Scientist: Which surface of the target, a PemK-like protein from Hyphomicrobiales, does this 65-residue minibinder cover?

Target: MKIPLSAPVGSIVAYEYLWHSQSGTRDDGEKTRPAVIVLSAVRDGSKEIVYCLGISHSEPKSHQRALPLPTKLLRYLGLSEEPSWAYTDQLNVFIWPGPDLRPASWLSSRPHTDDSCLIGHLPSDWFESLKMHLGESRQLGKLAAIKRSE

Starting binder: QFLFMPKIKTEEDKEKYIKLAKEYFEDYWLNGKGAKKDEVVDLSSDDEEVMKFSMAIFILLFYLN

Backbone model:
Amino acid sequence: MKIPLSAPVGSIVAYEYLWHSQSGTRDDGEKTRPAVIVLSAVRDGSKEIVYCLGISHSEPKSHQRALPLPTKLLRYLGLSEEPSWAYTDQLNVFIWPGPDLRPASWLSSRPHTDDSCLIGHLPSDWFESLKMHLGESRQLGKLAAIKRSE
Amino acid sequence: QFLFMPKIKTEEDKEKYIKLAKEYFEDYWLNGKGAKKDEVVDLSSDDEEVMKFSMAIFILLFYLN
Repeated sequence: MKIPLSAPVGSIVAYEYLWHSQSGTRDDGEKTRPAVIVLSAVRDGSKEIVYCLGISHSEPKSHQRALPLPTKLLRYLGLSEEPSWAYTDQLNVFIWPGPDLRPASWLSSRPHTDDSCLIGHLPSDWFESLKMHLGESRQLGKLAAIKRSE
Repeated sequence: QFLFMPKIKTEEDKEKYIKLAKEYFEDYWLNGKGAKKDEVVDLSSDDEEVMKFSMAIFILLFYLN
């Protein structure tokens, strides 16, 4: 699997995401899911720290916060067209590249030239909406982060 | 509506706050001052260190990339 040297902010990768509900009872993610890279930060000469959020077919409950993905976007990404939500009430944080990255072909039907972890890039307007939704989750007292392995 | 953000009036101030936020991120996550592996950190907590870390995330989120 070829992994980009830098984290592709605004893109979806195949990732073994750890949900908040699982963090106290598991050492690793339950399964591979689409995850959005929302932020990458690196100081000169330092490791790249990445923040991602997970996508699920599970409809958000009243205490959760998630932004639905348009069906056209799911189709473009080669993902399942079942209703899907990007959860903005939780993040996974890791150093790029992390051990939980997986081949994009496990989740996406899009052709992959290098068998990378990259599923695809998000439209800028939808990614901006996602970032605003994430900021609102923090303001509402509904945002947690989980530090993952290097 | 944004979280508690410093007032940034110039591109020079923006770059200054981005640099400081990156330094705080590195100290928190890489230098062992923050969460342990797979530990949940409540980014809405009123704990002073968590509030600073949370602010740094959102400075970077909206002014970086």

Colleague: It covers a largely hydrophobic sheet around target Leu39, Ile49 and Tyr51, the helix bearing Arg138, and the strand through Ala145 and Lys147. The structures and every effect on binding are computed predictions, not measurements. Each variant is compared with the best design so far, the template.

Scientist: What do Phe25Ile and Met55Asp do? In the binder's first helix, Phe25 touches target Leu39, Ala41, Ile49 and Tyr51; Met55, in the second, has no steady partner.

Colleague: This variant is predicted to bind more tightly and becomes the template. Ile25 keeps only target Ala41 and Ile49, while Asp55 forms a salt bridge with target Arg138. That charge pairing may explain the gain, though neither mutation is isolated.

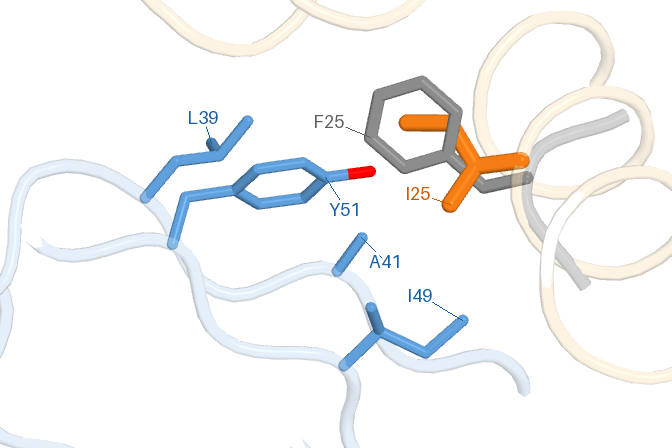
Phe25Ile beside target Leu39, Ala41, Ile49 and Tyr51, with the old side chain gray, the new orange and target residues blue. Throughout, dashed lines are the polar contacts of just the one model drawn; a bond that most other predictions lack is treated as absent in the text.

Scientist: And Leu43Arg with Ser54Val? Binder loop residue Leu43 rests against target Leu143 and Ala145, and the second helix's Ser54 hydrogen-bonds to target Arg138.

Colleague: The pair is predicted to bind far more weakly, with no reliable placement of the binder. Putting charge into a hydrophobic contact and removing a hydrogen-bonding hydroxyl could both contribute.

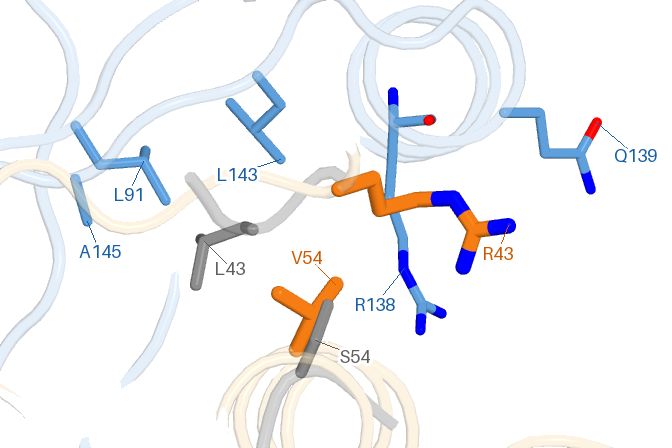
Leu43Arg and Ser54Val laid onto the template's pose, near target Arg138, Leu143 and Ala145.

Scientist: What about Ile25Trp with Ile57Leu? Binder Ile25 touches target Ala41 and Ile49; Ile57, in the second helix, meets target Tyr51.

Colleague: Predicted binding is weaker. Trp25 adds target Tyr51 and Leu57 adds target Leu39, but binder Lys22 loses its hydrogen bond to target Val42. A bulky ring at 25 may shift the first helix, which would fit the phenylalanine result too.

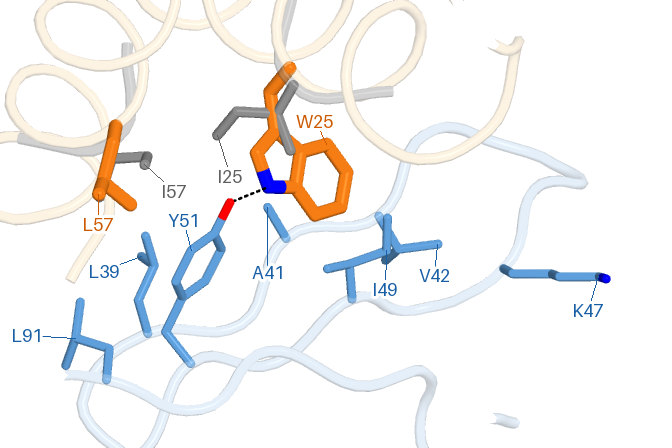
Ile25Trp and Ile57Leu with target Leu39, Ala41, Ile49 and Tyr51.

Scientist: How do Phe4Gln and Leu61Asp fare? Binder loop residue Phe4 has no lasting contact, while the second helix's Leu61 lies against target Val38 and Lys131.

Colleague: The variant is expected to bind far more weakly, and its position on the target is uncertain. I suspect the cost of burying a carboxylate beside target Val38, although Gln4 could contribute.

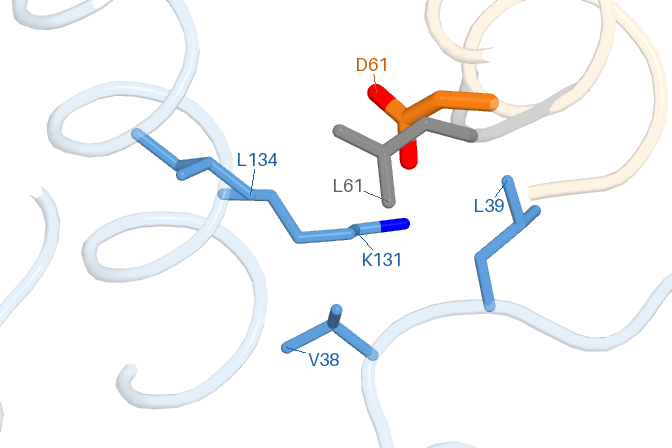
Leu61Asp near target Val38, Leu39, Lys131 and Leu134.

Scientist: And Leu3Ser alone? That binder loop leucine only grazes target Gln139.

Colleague: Predicted binding is essentially unchanged, so the template stays. Ser3 finds no steady partner, suggesting that this position contributes little.

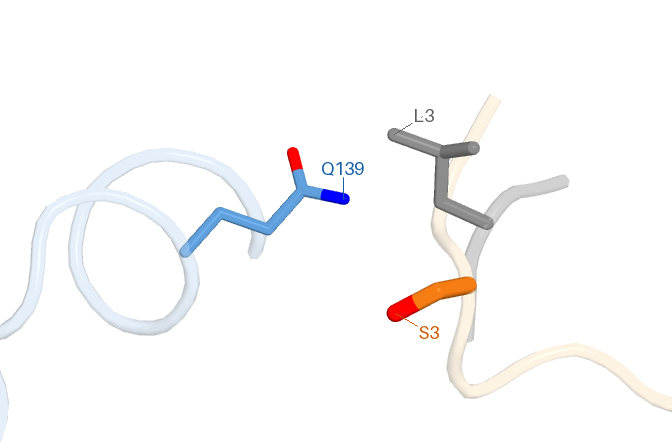
Leu3Ser beside target Gln139.

Scientist: What about Leu60Arg and Phe62Ser in the second helix? Leu60 covers target Leu39, and Phe62 lies against target Lys131 and Met132.

Colleague: This one is predicted to bind much more weakly, and no trustworthy arrangement emerges. Both mutations replace hydrophobic packing with groups that prefer water, so either could be responsible.

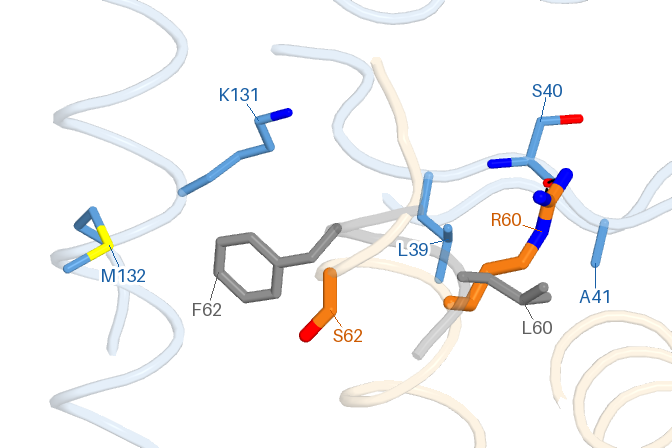
Leu60Arg and Phe62Ser near target Leu39, Lys131 and Met132.

Scientist: What does Lys22Val do? This first-helix lysine touches target Val42 and Arg43 and hydrogen-bonds to the Val42 backbone.

Colleague: It is predicted to bind about as tightly, and is not kept. Val22 touches both residues without the hydrogen bond, so that bond seems dispensable.

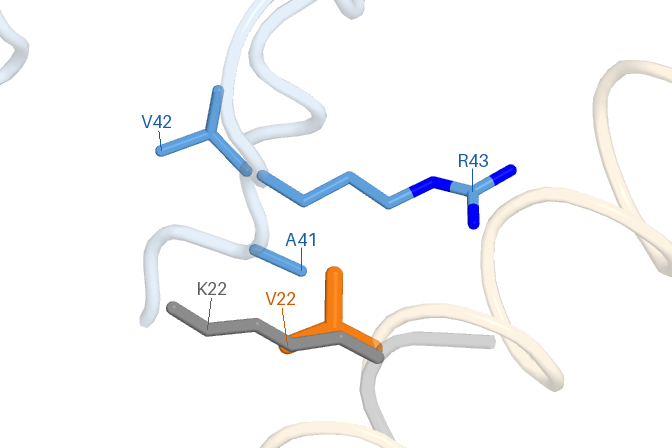
Lys22Val beside target Ala41, Val42 and Arg43.

Scientist: And Ser54Asp with Phe58Trp? Binder Ser54 bonds to target Arg138, while Phe58, a turn along, nestles among target Leu134, Gly135, Arg138 and Leu143.

Colleague: The combination is predicted to bind more weakly. Asp54 gains a salt bridge with target Arg138, but Trp58 loses target Leu143, and binder Ser44 loses its bond to the Arg138 backbone. The larger ring may fit this hollow poorly.

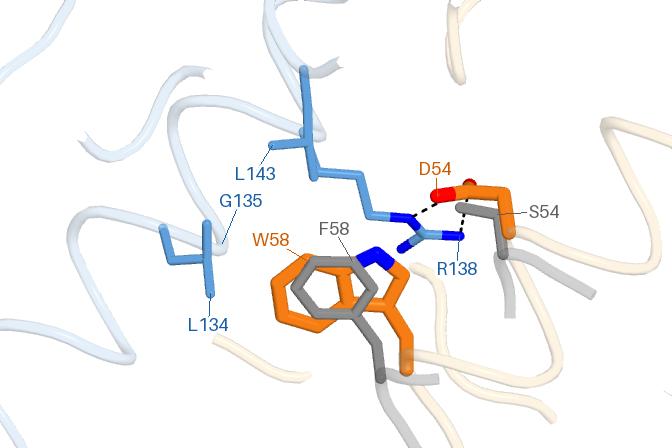
Phe58Trp and Ser54Asp among target Leu134, Gly135, Arg138 and Leu143.

Scientist: What happens with Asp38Gly? Asp38, in the binder's strand, pairs backbone to backbone with target Lys147.

Colleague: The glycine variant is predicted to bind more tightly and becomes the template. The backbone bond persists, binder Leu60 reaches target Ala41, and binder Trp29 loses target Tyr51 and Ala145. These contacts don't explain the gain; perhaps glycine's flexibility eases the strand pairing.

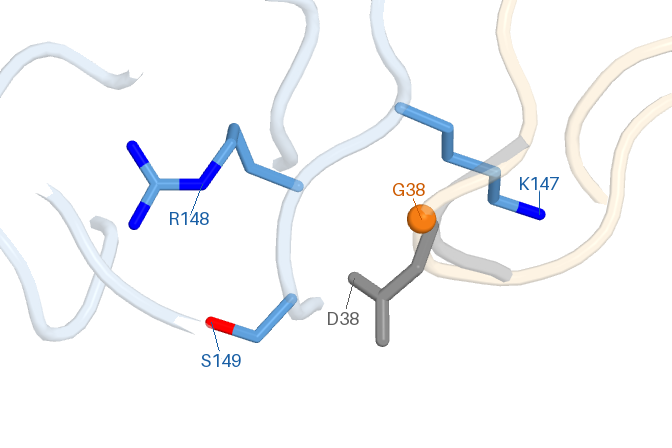
Asp38Gly alongside target Lys147, Arg148 and Ser149.

Scientist: How about Leu3Phe with Glu39Asn? Binder Leu3 now touches target Arg138, and Glu39, in the binder's strand, shares a backbone bond with target Lys147.

Colleague: Computed binding stays about level, and neither is kept. Phe3 has no consistent contact, while Asn39 retains the backbone bond, which presumably doesn't need glutamate's side chain.

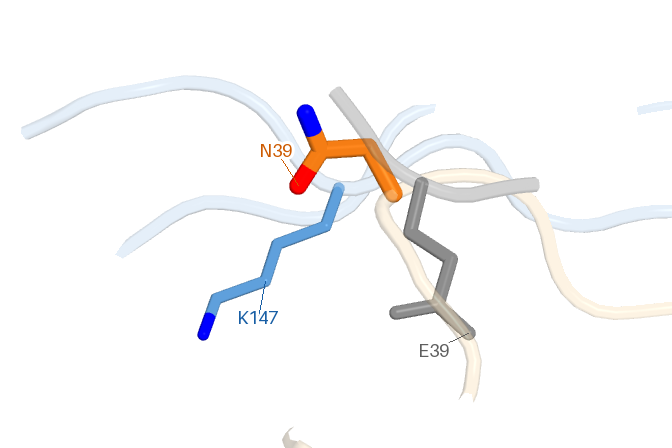
Glu39Asn next to target Lys147.

Scientist: And Val40Gln with Leu43Trp? Binder strand residue Val40 touches target His20; Leu43 contacts target Leu143 and Ala145.

Colleague: That variant is predicted to bind far more weakly. Gln40 adds hydrogen bonds to target His20 and Ser23, and Trp43 reaches target Tyr51 and Leu91. However, binder Ser44 loses its bonds to the backbone of target Arg138 and Lys142, so tryptophan's bulk may displace the loop.

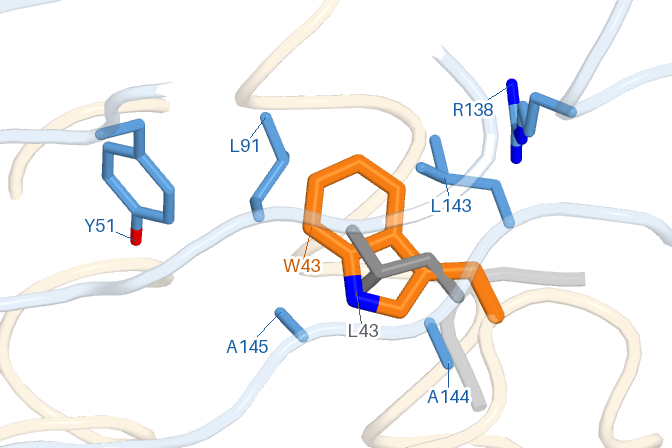
Leu43Trp among target Tyr51, Leu91, Leu143 and Ala145.

Scientist: What of Met51Gln, where the second helix just brushes target Arg138?

Colleague: There is no appreciable change in predicted binding, so methionine stays. Gln51 makes the same marginal contact, probably too peripheral for polarity to matter.

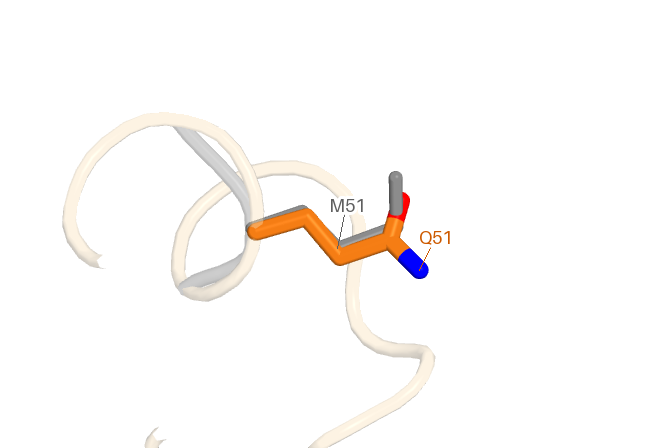
Met51Gln, with no target residue close enough to draw.

Scientist: How do Glu39Ile and Ser44Glu compare? Binder Glu39 pairs with target Lys147, and loop residue Ser44 hydrogen-bonds to the backbone of target Arg138, Lys142 and Leu143.

Colleague: With both, the binder is predicted to bind far more weakly. Ile39 keeps the pairing, but Glu44 loses those hydrogen bonds and only touches target Gly141. Position 44 is the likelier cause, since glutamate cannot donate hydrogen bonds as serine's small hydroxyl does.

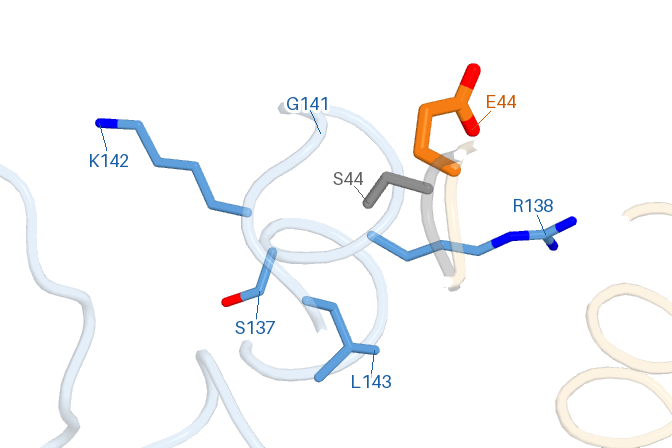
Ser44Glu beside target Arg138, Gly141, Lys142 and Leu143.

Scientist: And Lys37Trp with Phe58Leu? Binder loop residue Lys37 touches target Ser149, while Phe58 contacts target Leu134, Gly135, Arg138 and Leu143.

Colleague: Modelled binding weakens. Trp37 adds contact with target Asp27 and a hydrogen bond to Ser149, but Leu58 retains only target Arg138. Leucine may underfill the hollow that tryptophan seems to crowd, though neither appears alone.

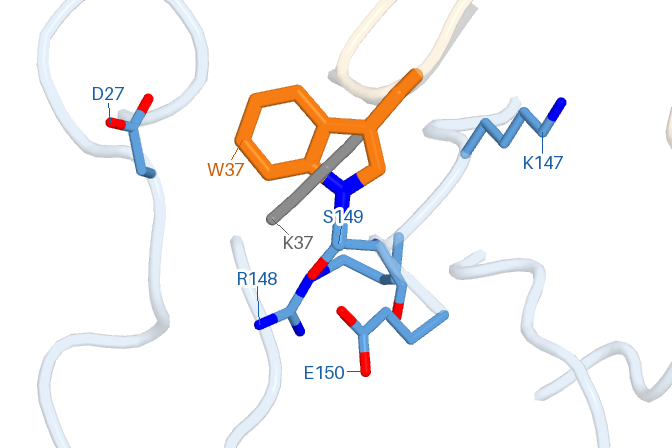
Lys37Trp near target Asp27, Lys147 and Ser149.

Scientist: What about Phe2Ser with Glu26His? Binder loop residue Phe2 has no stable contact here; the first helix's Glu26 has a salt bridge to target Arg43 and a hydrogen bond to target Ser46.

Colleague: The variant is predicted to bind much like the template, which stays. Ser2 remains unengaged. His26 lies against target Ala41, Val42, Arg43 and Ile49 and bonds to the Lys47 backbone, possibly offsetting the lost salt bridge.

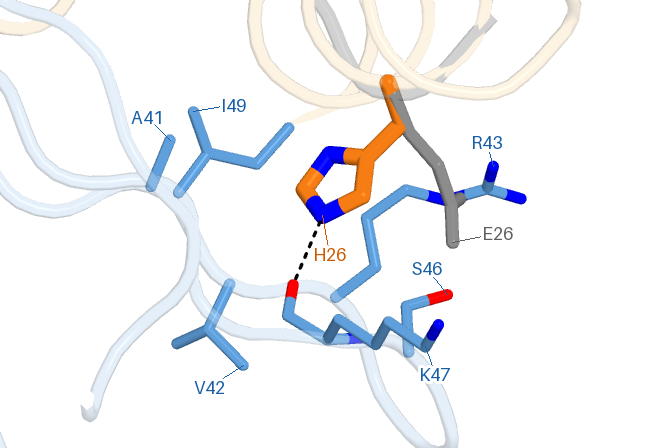
Glu26His with target Arg43, Ser46, Lys47 and Ile49.

Scientist: And Phe53Leu with Leu61Ile, both in the second helix? Phe53 touches target Tyr51, and Leu61 target Val38 and Lys131.

Colleague: This pair is predicted to bind more tightly and becomes the template. Leu53 only skims target Tyr51, Ile61 trades target Val38 for Leu39, and binder Trp29 regains target Tyr51 and Ala145. A smaller residue at 53 may let Trp29 settle, or isoleucine may fit better while staying hydrophobic, unlike aspartate.

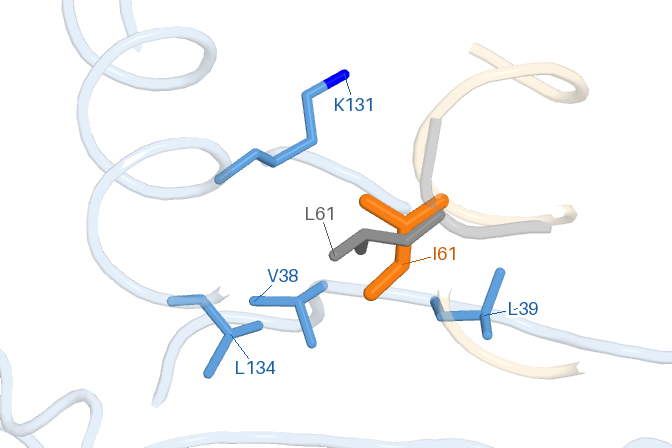
Leu61Ile near target Val38, Leu39, Lys131 and Leu134.

Scientist: What do Leu43Val and Leu60Asp do? Binder Leu43 sits against target Leu143 and Ala145, and Leu60 against target Leu39.

Colleague: Predicted binding is far weaker. Val43 keeps its partners and adds target Ala144, while Asp60 still meets target Leu39. Charge against that leucine is a plausible cause, as with arginine, but valine may share the blame.

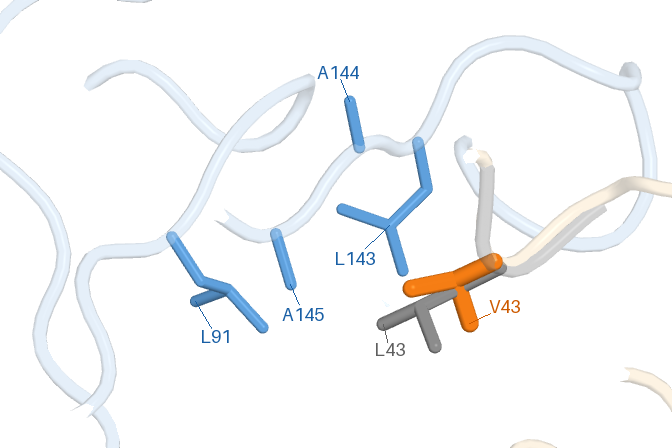
Leu43Val beside target Leu91, Leu143, Ala144 and Ala145.

Scientist: And Glu23Asp? That first-helix glutamate leans on target Arg43.

Colleague: It is predicted to bind about equally well and is not kept. Asp23 adds a salt bridge to target Arg43, whose benefit may be cancelled by the cost of shedding water.

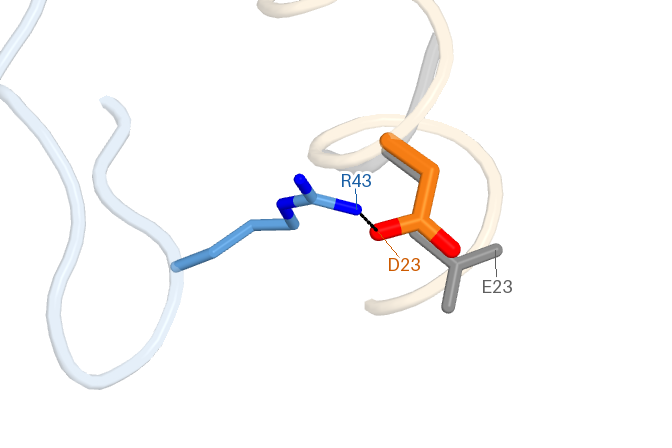
Glu23Asp next to target Arg43.

Scientist: Which design comes out best overall?

Colleague: The one carrying Phe25Ile, Asp38Gly, Phe53Leu, Met55Asp and Leu61Ile, which is predicted to bind far more tightly than the start, with a confidently modelled interface.

Final binder: QFLFMPKIKTEEDKEKYIKLAKEYIEDYWLNGKGAKKGEVVDLSSDDEEVMKLSDAIFILIFYLN

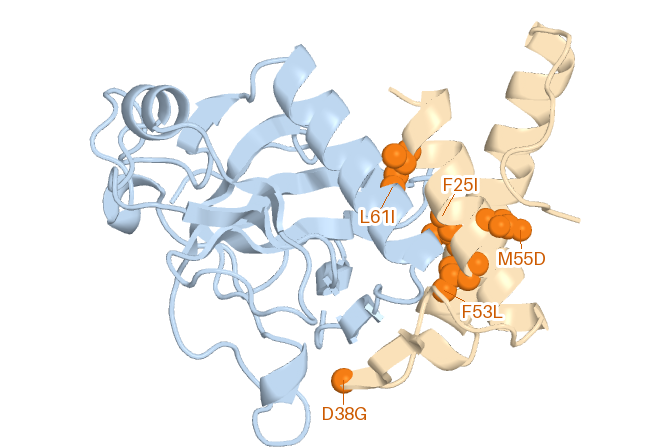
The final complex, target pale blue and binder pale orange, with side chains that differ from the start as orange spheres.

Scientist: What does this target want from a binder?

Colleague: The predictions favor hydrophobic side chains of fitting size: binder Ile25 and Trp29 over target Ile49, binder Leu43 and Phe58 around target Leu143, and binder Leu60, Ile61 and Phe62 across target Leu39, Lys131 and Met132. They also favor a binder strand, with glycine at 38, paired to target Ala145 and Lys147. Around target Arg138, they prefer binder Ser44 bonding to the backbone, with Ser54 and acidic Asp55 engaging the side chain.

Much of this rests on paired mutations, so individual roles are inferred. Binder positions 2, 3, 22, 23, 26 and 51 tolerate the changes tried. The predictions argue against charge at 43, 44, 60 or 61, tryptophan at 25, 43 or 58, and smaller side chains at 58 or 62.